Client: One phenylalanine stands out on a loop of the CBS domain-containing protein, with greasy and charged side chains around it. A 76-residue minibinder is modelled over that patch. I want to know which changes in the binder improve the fit, so here are the two sequences.

Target, CBS domain-containing protein: MKQRVPVSQIMSKELVTLTPTQSLYEAERLFKKHNIRHIPVVEGDKLIGIVSYSDLLRISFADMTDGEEEVTSVVYDMYTIPQIMAKTPLTVSADTSIKEVAEILADQSFHSIPVVDNGRLVGLVTTTDLIKYLLEQY

Starting minibinder: KDREKARRFMRYLRRYARRRGVSRAKVRRYFRLLRFFLERQGFSESEIRDIIREFRRYLRRLARENGEDNVDFLNQ

Modelled complex:
Amino acid sequence: MKQRVPVSQIMSKELVTLTPTQSLYEAERLFKKHNIRHIPVVEGDKLIGIVSYSDLLRISFADMTDGEEEVTSVVYDMYTIPQIMAKTPLTVSADTSIKEVAEILADQSFHSIPVVDNGRLVGLVTTTDLIKYLLEQY
Amino acid sequence: KDREKARRFMRYLRRYARRRGVSRAKVRRYFRLLRFFLERQGFSESEIRDIIREFRRYLRRLARENGEDNVDFLNQ
């Protein structure tokens, strides 16, 4: 019934990215500045990995006080981006349908998927992008 | 070089454990953090095992200093 809609119509095209030589401090700054949870890692425009905010939490010594967790950055200088990133992220092409993307996100507990064209990063699609699209259909 | 980073990490981890304590849940977190770090720095499994053994010994000592009971999980 619904027409096939490519992910390129809903994906984020203004990309916040990291390089492998940037620090974890810069990654944290970008997460906070842009209020995002995933950042692709690129060499030039070639996608080589993805870093999530959860990756920073995993290596941080969190303080648990009164049921709160607090991210500490004291060990950020002991790691590199390639050491913590997911190196084989699942990707889709720009013409992949939003239905196919939604199925992947639902099945794999992913929060975002890089969109590539011939190995080149062209966008990022998130669960938020899908929710926004769904809301536009009502 | 990796050894110097490991010494820095261990100093921080020991201070953190002294401040936060040695409950079963906290100790599991300490070991997860330690193993992940050592794996990402390229330590061999035998080196990781030795370092973990030393840290477990430290935690047992810390537990005794704090008067902690019921720390048998550190003897395994």
């Amino acid at each position: 019934m619904k027409q096939r809609v490519p992910v390129s119509q809903i994906m984020s095209k203004e990309l916040v990215t990291l390089t492998p030589t940037q620090s974890l401090y810069e990654a944290e700054r970008l997460f906070k500045k842009h209020n995002i949870r995933h950042i692709p890692v690129v060499e030039g425009d070639k996608l080589i990995g993805i870093v999530s905010y959860s990756d920073l939490l995993r290596i941080s010594f969190a303080d648990m006080t009164d049921g709160e967790e607090e991210v500490t950055s004291v060990v950020y200088d002991m790691y590199t981006i390639p050491q913590i990133m997911a190196k084989t992220p699942l990707t889709v092409s720009a013409d992949t349908s939003i239905k196919e993307v939604a199925e992947i996100l639902a099945d794999q507990s992913f929060h975002s998927i890089p969109v590539v064209d011939n190995g080149r990063l062209v966008g990022l699609v998130t669960t938020t992008d899908l929710i926004k699209y769904l809301l536009e259909q009502y | 070089k990796d050894r110097e980073k490991a010494r820095r990490f261990m100093r921080y981890l020991r201070r953190y454990a002294r401040r936060r304590g040695v409950s079963r849940a906290k100790v599991r977190r300490y070991f997860r953090l330690l193993r992940f770090f050592l794996e990402r720095q390229g330590f061999s499994e035998s080196e990781i095992r030795d370092i973990i053994r030393e840290f477990r010994r430290y935690l047992r000592r810390l537990a005794r200093e704090n008067g902690e009971d019921n720390v048998d999980f550190l003897n395994q």

Consultant: That phenylalanine is the target's F61. Around it lie I59, M64, V74 and M78, with D77, Y79 and Q83 adding charge and polarity. The binder reaches them with two helices. On helix 1, F9, Y12, L13 and Y16 all pack against F61, while R8 pairs with D77. On helix 2, L33, F36 and F37 cover I59, F61, M78 and Y79, and R40 and Q41 work beside Q83 and M78. Everything here, structures and outcomes alike, comes from a prediction model's view of the interface; no experiment confirms any of it. Each variant is compared with the parent, the best design so far.

Client: Start with F36 on helix 2. What does F36W do?

Consultant: F36W comes out far behind in the prediction, so the parent stays. F36 packs on the target's R58, I59 and Y79, and with tryptophan the model finds no dependable placement for the binder. Both side chains are aromatic, so the likely problem is the extra bulk.

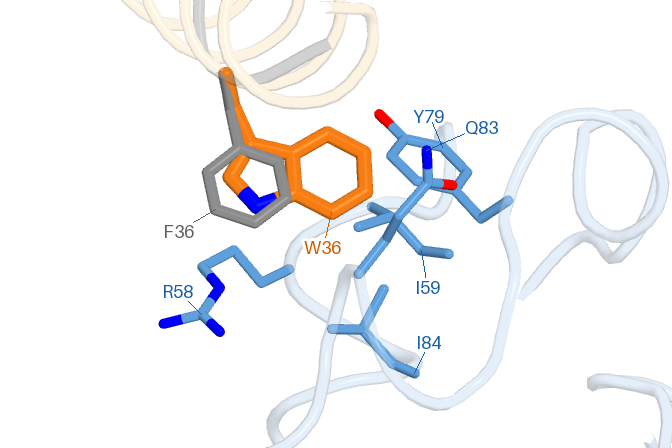
F36W laid onto the parent's pose, with the old side chain gray, the new one orange and target residues including R58, I59 and Y79 blue. These views use one predicted model apiece and draw its polar contacts as dashes; the discussion ignores those that don't recur across predictions.

Client: And a side chain that isn't aromatic at all, F36Q?

Consultant: The calculation strongly disfavors F36Q, and the parent is unchanged. Phenylalanine's contacts with R58, I59 and Y79 have no reliable counterpart in the variant. Glutamine is polar and lacks a ring, which probably suits I59 and Y79 poorly.

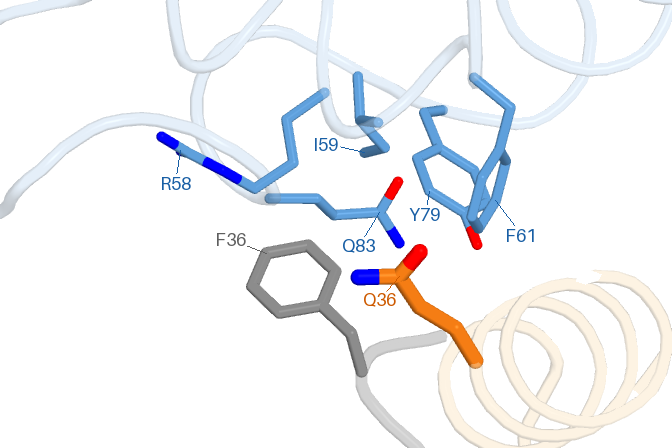
F36Q beside the target's R58, I59, F61, Y79 and Q83.

Client: F36Y keeps the ring and adds only a hydroxyl. How does it fare?

Consultant: Predicted affinity is much lower for F36Y, and F36 remains in the parent. Again the model offers no trustworthy pose to set against the packing on R58, I59 and Y79. The contacts don't explain why so small an addition costs so much.

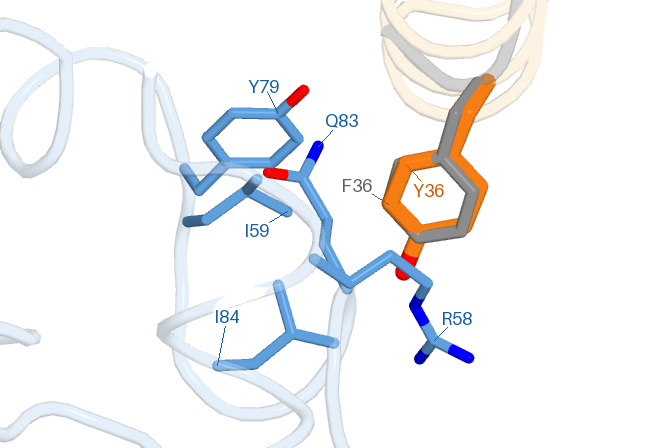
F36Y laid onto the parent's pose, near the target's R58, I59 and Y79.

Client: Let's cross to helix 1. Y12 faces the target near F61; what about Y12W?

Consultant: Y12W falls far behind the parent in the prediction and is not kept. Y12 packs on F61 and V74, and the larger tryptophan leaves the model without a settled interface. The added size may be more than this spot accommodates.

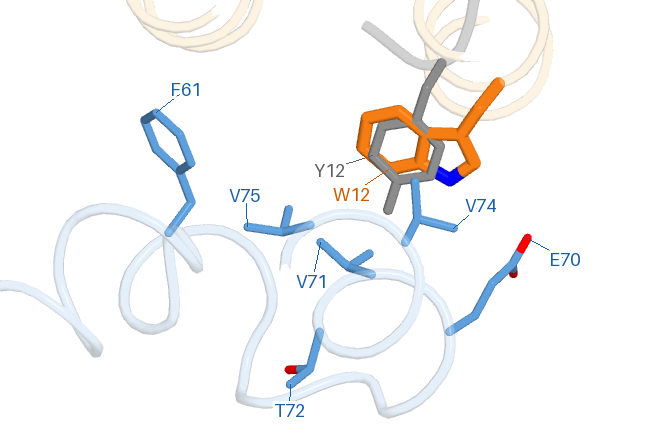
Y12W near the target's F61, V74 and V75.

Client: One turn further along the helix is Y16. What happens with Y16S, which removes the whole ring?

Consultant: Y16S comes out about level with the parent in the prediction, so the parent stands. Y16 packs on F61, and the small serine still touches it. In the variant, the binder's R20, R29 and Y30 also pack on F61, and that added cover may make up for the lost ring.

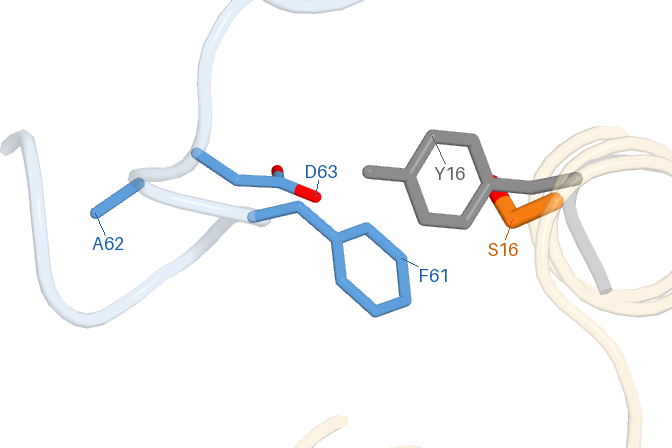
Y16S beside the target's F61, A62 and D63.

Client: Back to position 12, this time with a smaller, more polar ring: Y12H?

Consultant: The calculation disfavors Y12H by a wide margin, and Y12 stays. The tyrosine's packing on F61 and V74 gives way to a variant whose placement the model cannot pin down. Histidine's polarity is a plausible reason, since both of those target residues are nonpolar.

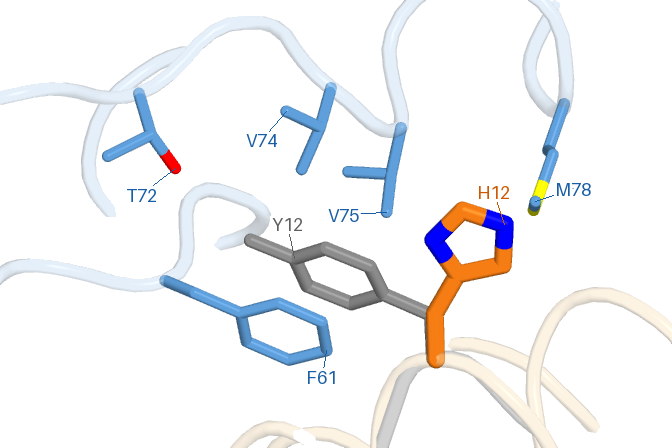
Y12H laid onto the parent's pose, near the target's F61, V74 and M78.

Client: Q41 sits further along helix 2, by the target's M78. What does Q41D do?

Consultant: With Q41D, predicted affinity is far lower, and the replacement is dropped. The side chain of Q41 hydrogen-bonds to the backbone of M78; for the aspartate variant, no interface can be read with confidence. Aspartate is shorter and negatively charged, so it is probably a poor stand-in for that neutral, longer partner.

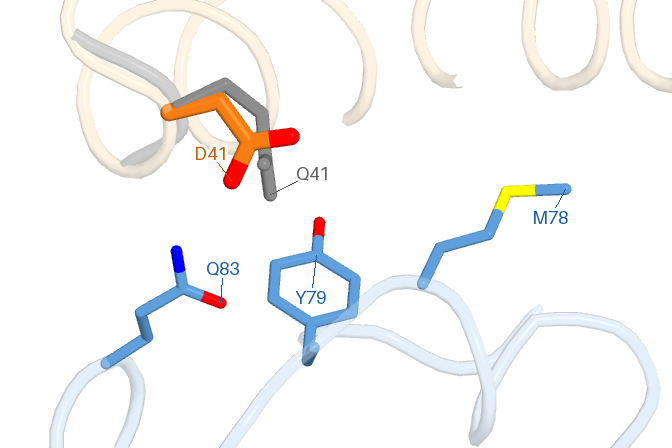
Q41D laid onto the parent's pose, with the target's M78, Y79 and Q83.

Client: Its neighbor is R40. Does R40F, a charged chain swapped for a ring, change the picture?

Consultant: R40F lands far behind in the prediction, leaving the parent as it is. R40 packs on Y79 and Q83, and its backbone also hydrogen-bonds to Q83. The variant has no reliable pose in which to look for either. Losing a long, charged side chain beside polar Q83 is the likeliest cost, because the backbone bond doesn't depend directly on the side chain.

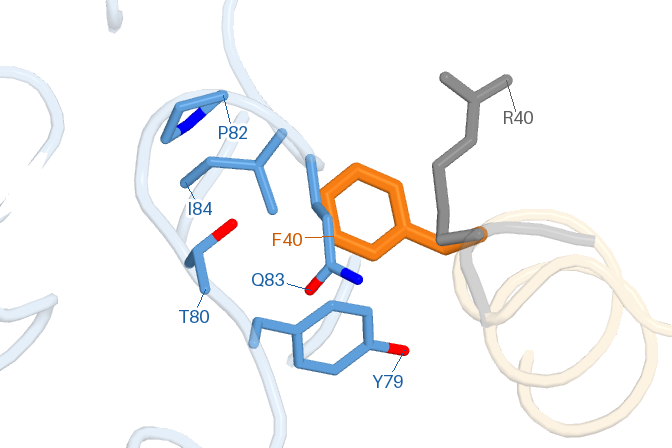
R40F laid onto the parent's pose, near the target's Y79, Q83 and I84.

Client: R8 on helix 1 is another arginine, close to D77. How does R8W do?

Consultant: The calculation comes down heavily against R8W, and R8 is retained. The arginine forms a salt bridge with D77 and packs on M78. Tryptophan could in principle still cover M78, but it has no positive charge to offer D77, which may be why the modelled complex loses its definition.

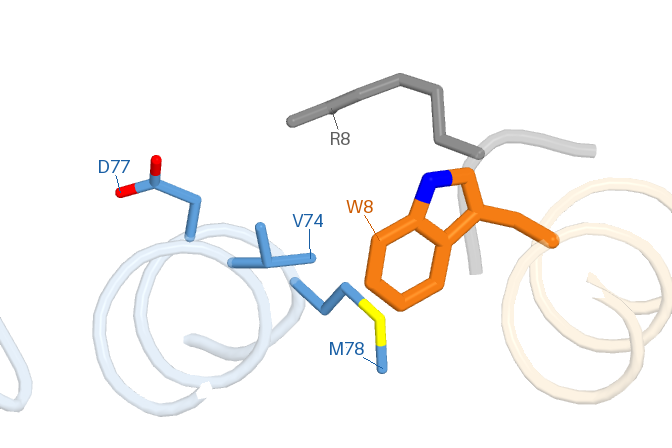
R8W beside the target's V74, D77 and M78.

Client: Perhaps a slimmer, flexible chain behaves differently. R8M?

Consultant: R8M is also far behind the parent in the prediction. Methionine is unbranched and nonpolar, a reasonable match for M78, yet it too cannot pair with D77, and the model gives no firm placement. Together with R8W, this suggests that the charge matters here.

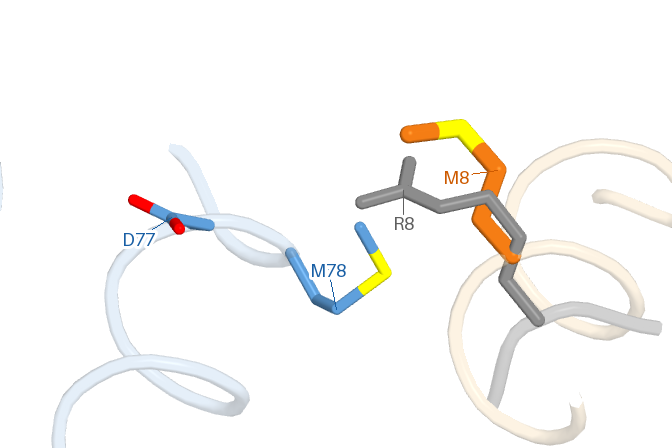
R8M beside the target's D77 and M78.

Client: Return to position 12 with a nonpolar side chain that has no ring: Y12L?

Consultant: Y12L comes out ahead in the prediction and becomes the new parent. Y12 packs on F61 and V74; L12 packs on V74 and M78 instead, so it gives up the phenylalanine and picks up the methionine. A compact, nonpolar side chain seems to suit this spot, where tryptophan is larger and histidine more polar.

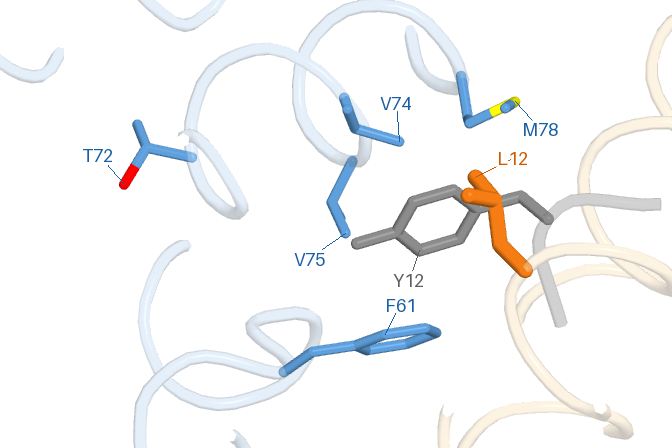
Y12L near the target's F61, V74 and M78.

Client: With L12 in place, consider F9, one turn earlier on helix 1. What does F9Y do?

Consultant: F9Y is favored by the calculation, so the parent now carries both Y12L and F9Y. Before and after, residue 9 packs on F61 and M78. The contacts therefore don't explain the gain; all that can be said is that the ring is kept and a polar hydroxyl is added.

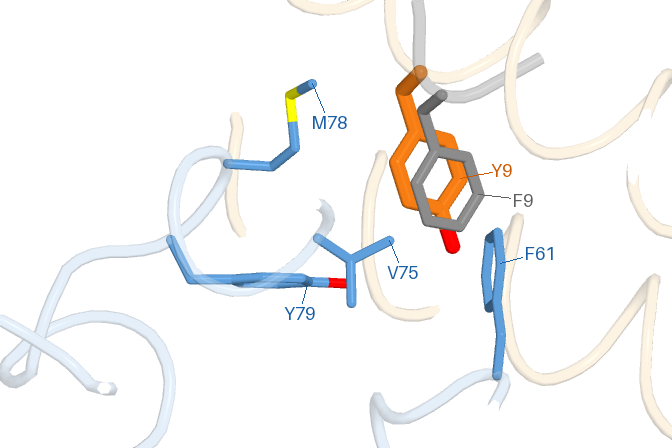
F9Y near the target's F61, V75, M78 and Y79.

Client: On helix 2, R29 lies by the loop that holds F61. How does R29V compare?

Consultant: Predicted affinity drops sharply with R29V, and the parent keeps its arginine. In this parent, R29 packs on M64 and its side chain hydrogen-bonds to the backbone of L57, R58 and S60. Valine cannot make those bonds, which probably accounts for much of the loss, and the variant's interface is too uncertain to interpret.

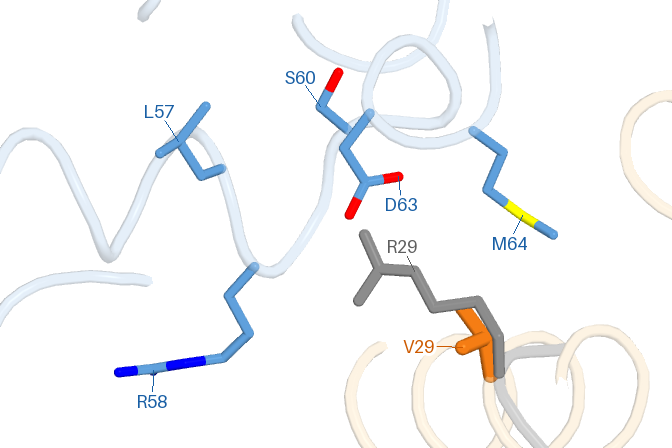
R29V laid onto the parent's pose, with the target's L57, R58, S60 and M64.

Client: The parent has changed since F36Y was examined. What does F36Y do alongside L12 and Y9?

Consultant: Here F36Y is roughly even with the parent in the prediction, so F36 stays. Y36 still packs on R58, I59 and Y79 and adds a hydrogen bond to R58, while L12 now also packs on F61. The same replacement fares very differently in the two parents, so its effect depends on its surroundings. Which of the two earlier changes makes the difference, if either does alone, is not known.

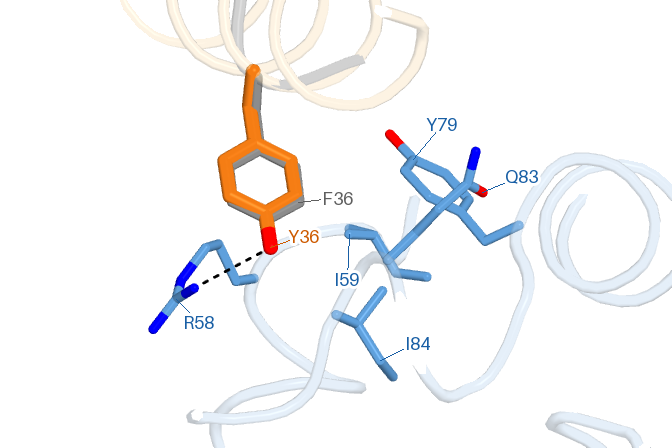
F36Y in the later parent, near the target's R58, I59 and Y79.

Client: R19 is on helix 1, toward the edge of the site. What about R19K?

Consultant: R19K makes next to no difference to the prediction, and the parent is kept. R19 has no steady contact with the target, whereas K19 packs on E68 and forms a salt bridge with it. That bridge looks sensible on paper, but it may sit too far out to add much.

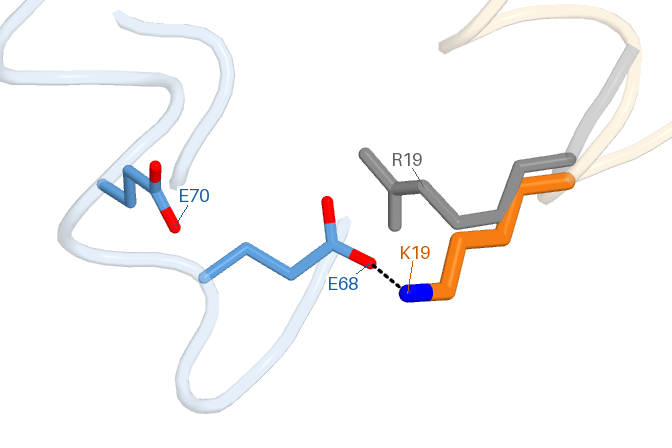
R19K near the target's E68 and E70.

Client: F37 sits beside F36 on helix 2. Does F37Y alter anything?

Consultant: F37Y ties with the parent in the prediction, and F37 remains. Phenylalanine and tyrosine alike pack on M78 and Y79. The shared ring probably does most of the work, with the hydroxyl finding no new partner.

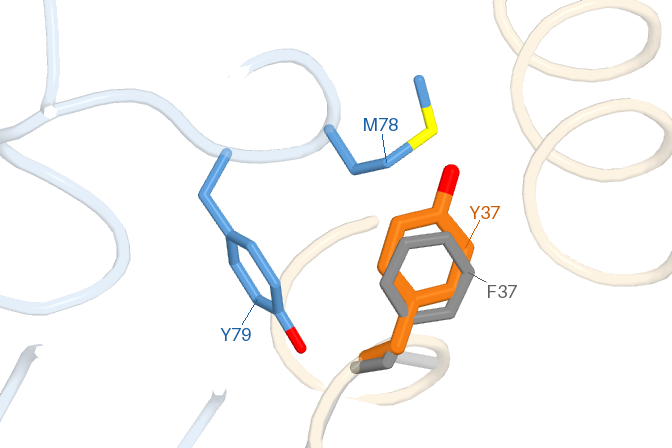
F37Y beside the target's M78 and Y79.

Client: And R20, next to R19, which has no steady contact of its own: what does R20M do?

Consultant: R20M comes out behind in the prediction, plainly though not drastically, so R20 stays. M20 only grazes M64. Elsewhere L12 gains packing on F61 and Y16 gains packing on T65, but R29 loses its hydrogen bond to the backbone of L57. That loss may contribute, though the contacts don't settle the matter.

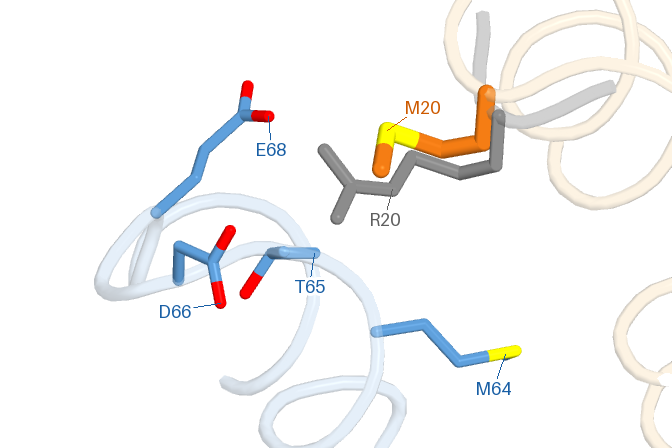
R20M near the target's M64, T65, D66 and E68.

Client: Which design stands as the overall best, then?

Consultant: The parent carrying Y12L and F9Y. It is predicted to be better than the starting design, and its modelled interface is well defined.

Best design, with Y12L and F9Y: KDREKARRYMRLLRRYARRRGVSRAKVRRYFRLLRFFLERQGFSESEIRDIIREFRRYLRRLARENGEDNVDFLNQ

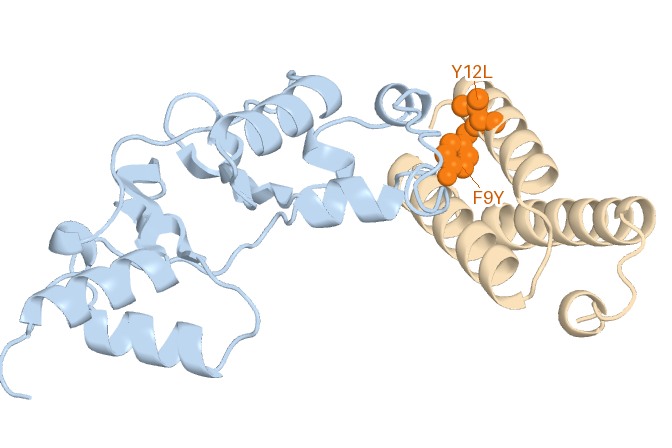
The whole final complex, with the target pale blue, the binder pale orange and the side chains that differ from the start shown as orange spheres.

Client: So what does this target want from a binder?

Consultant: The predictions favor a greasy, partly aromatic surface over F61 and its neighbors, held in place by well-placed polar groups. On helix 1, position 12 does best with compact, nonpolar leucine against V74; tyrosine is weaker, and tryptophan and histidine are best avoided. Position 9 needs an aromatic ring over F61 and M78, with tyrosine preferred to phenylalanine. Position 16 is forgiving, since serine matches tyrosine, at least in the starting design.

On helix 2, phenylalanine is the safest choice at 36, over R58, I59 and Y79. Tryptophan and glutamine fail there in the starting design, and tyrosine holds level only once L12 and Y9 are both present. Position 37 accepts phenylalanine or tyrosine. L13 and L33 also cover F61, but no replacement tests them.

The polar positions look less flexible. Keep arginine at 8 to pair with D77, at 29 to hold the backbone of the F61 loop, and at 40 beside Y79 and Q83; each nonpolar substitute tried there is strongly disfavored. Keep glutamine at 41, where aspartate fails. At 20, arginine is preferred to methionine for reasons that remain unclear, while 19 takes arginine or lysine equally well.

In short, the predictions favor matching grease with grease around F61, V74 and M78, and keeping the polar side chains that reach D77, Q83 and the exposed backbone. They also advise against assuming that a replacement behaves the same way in every parent.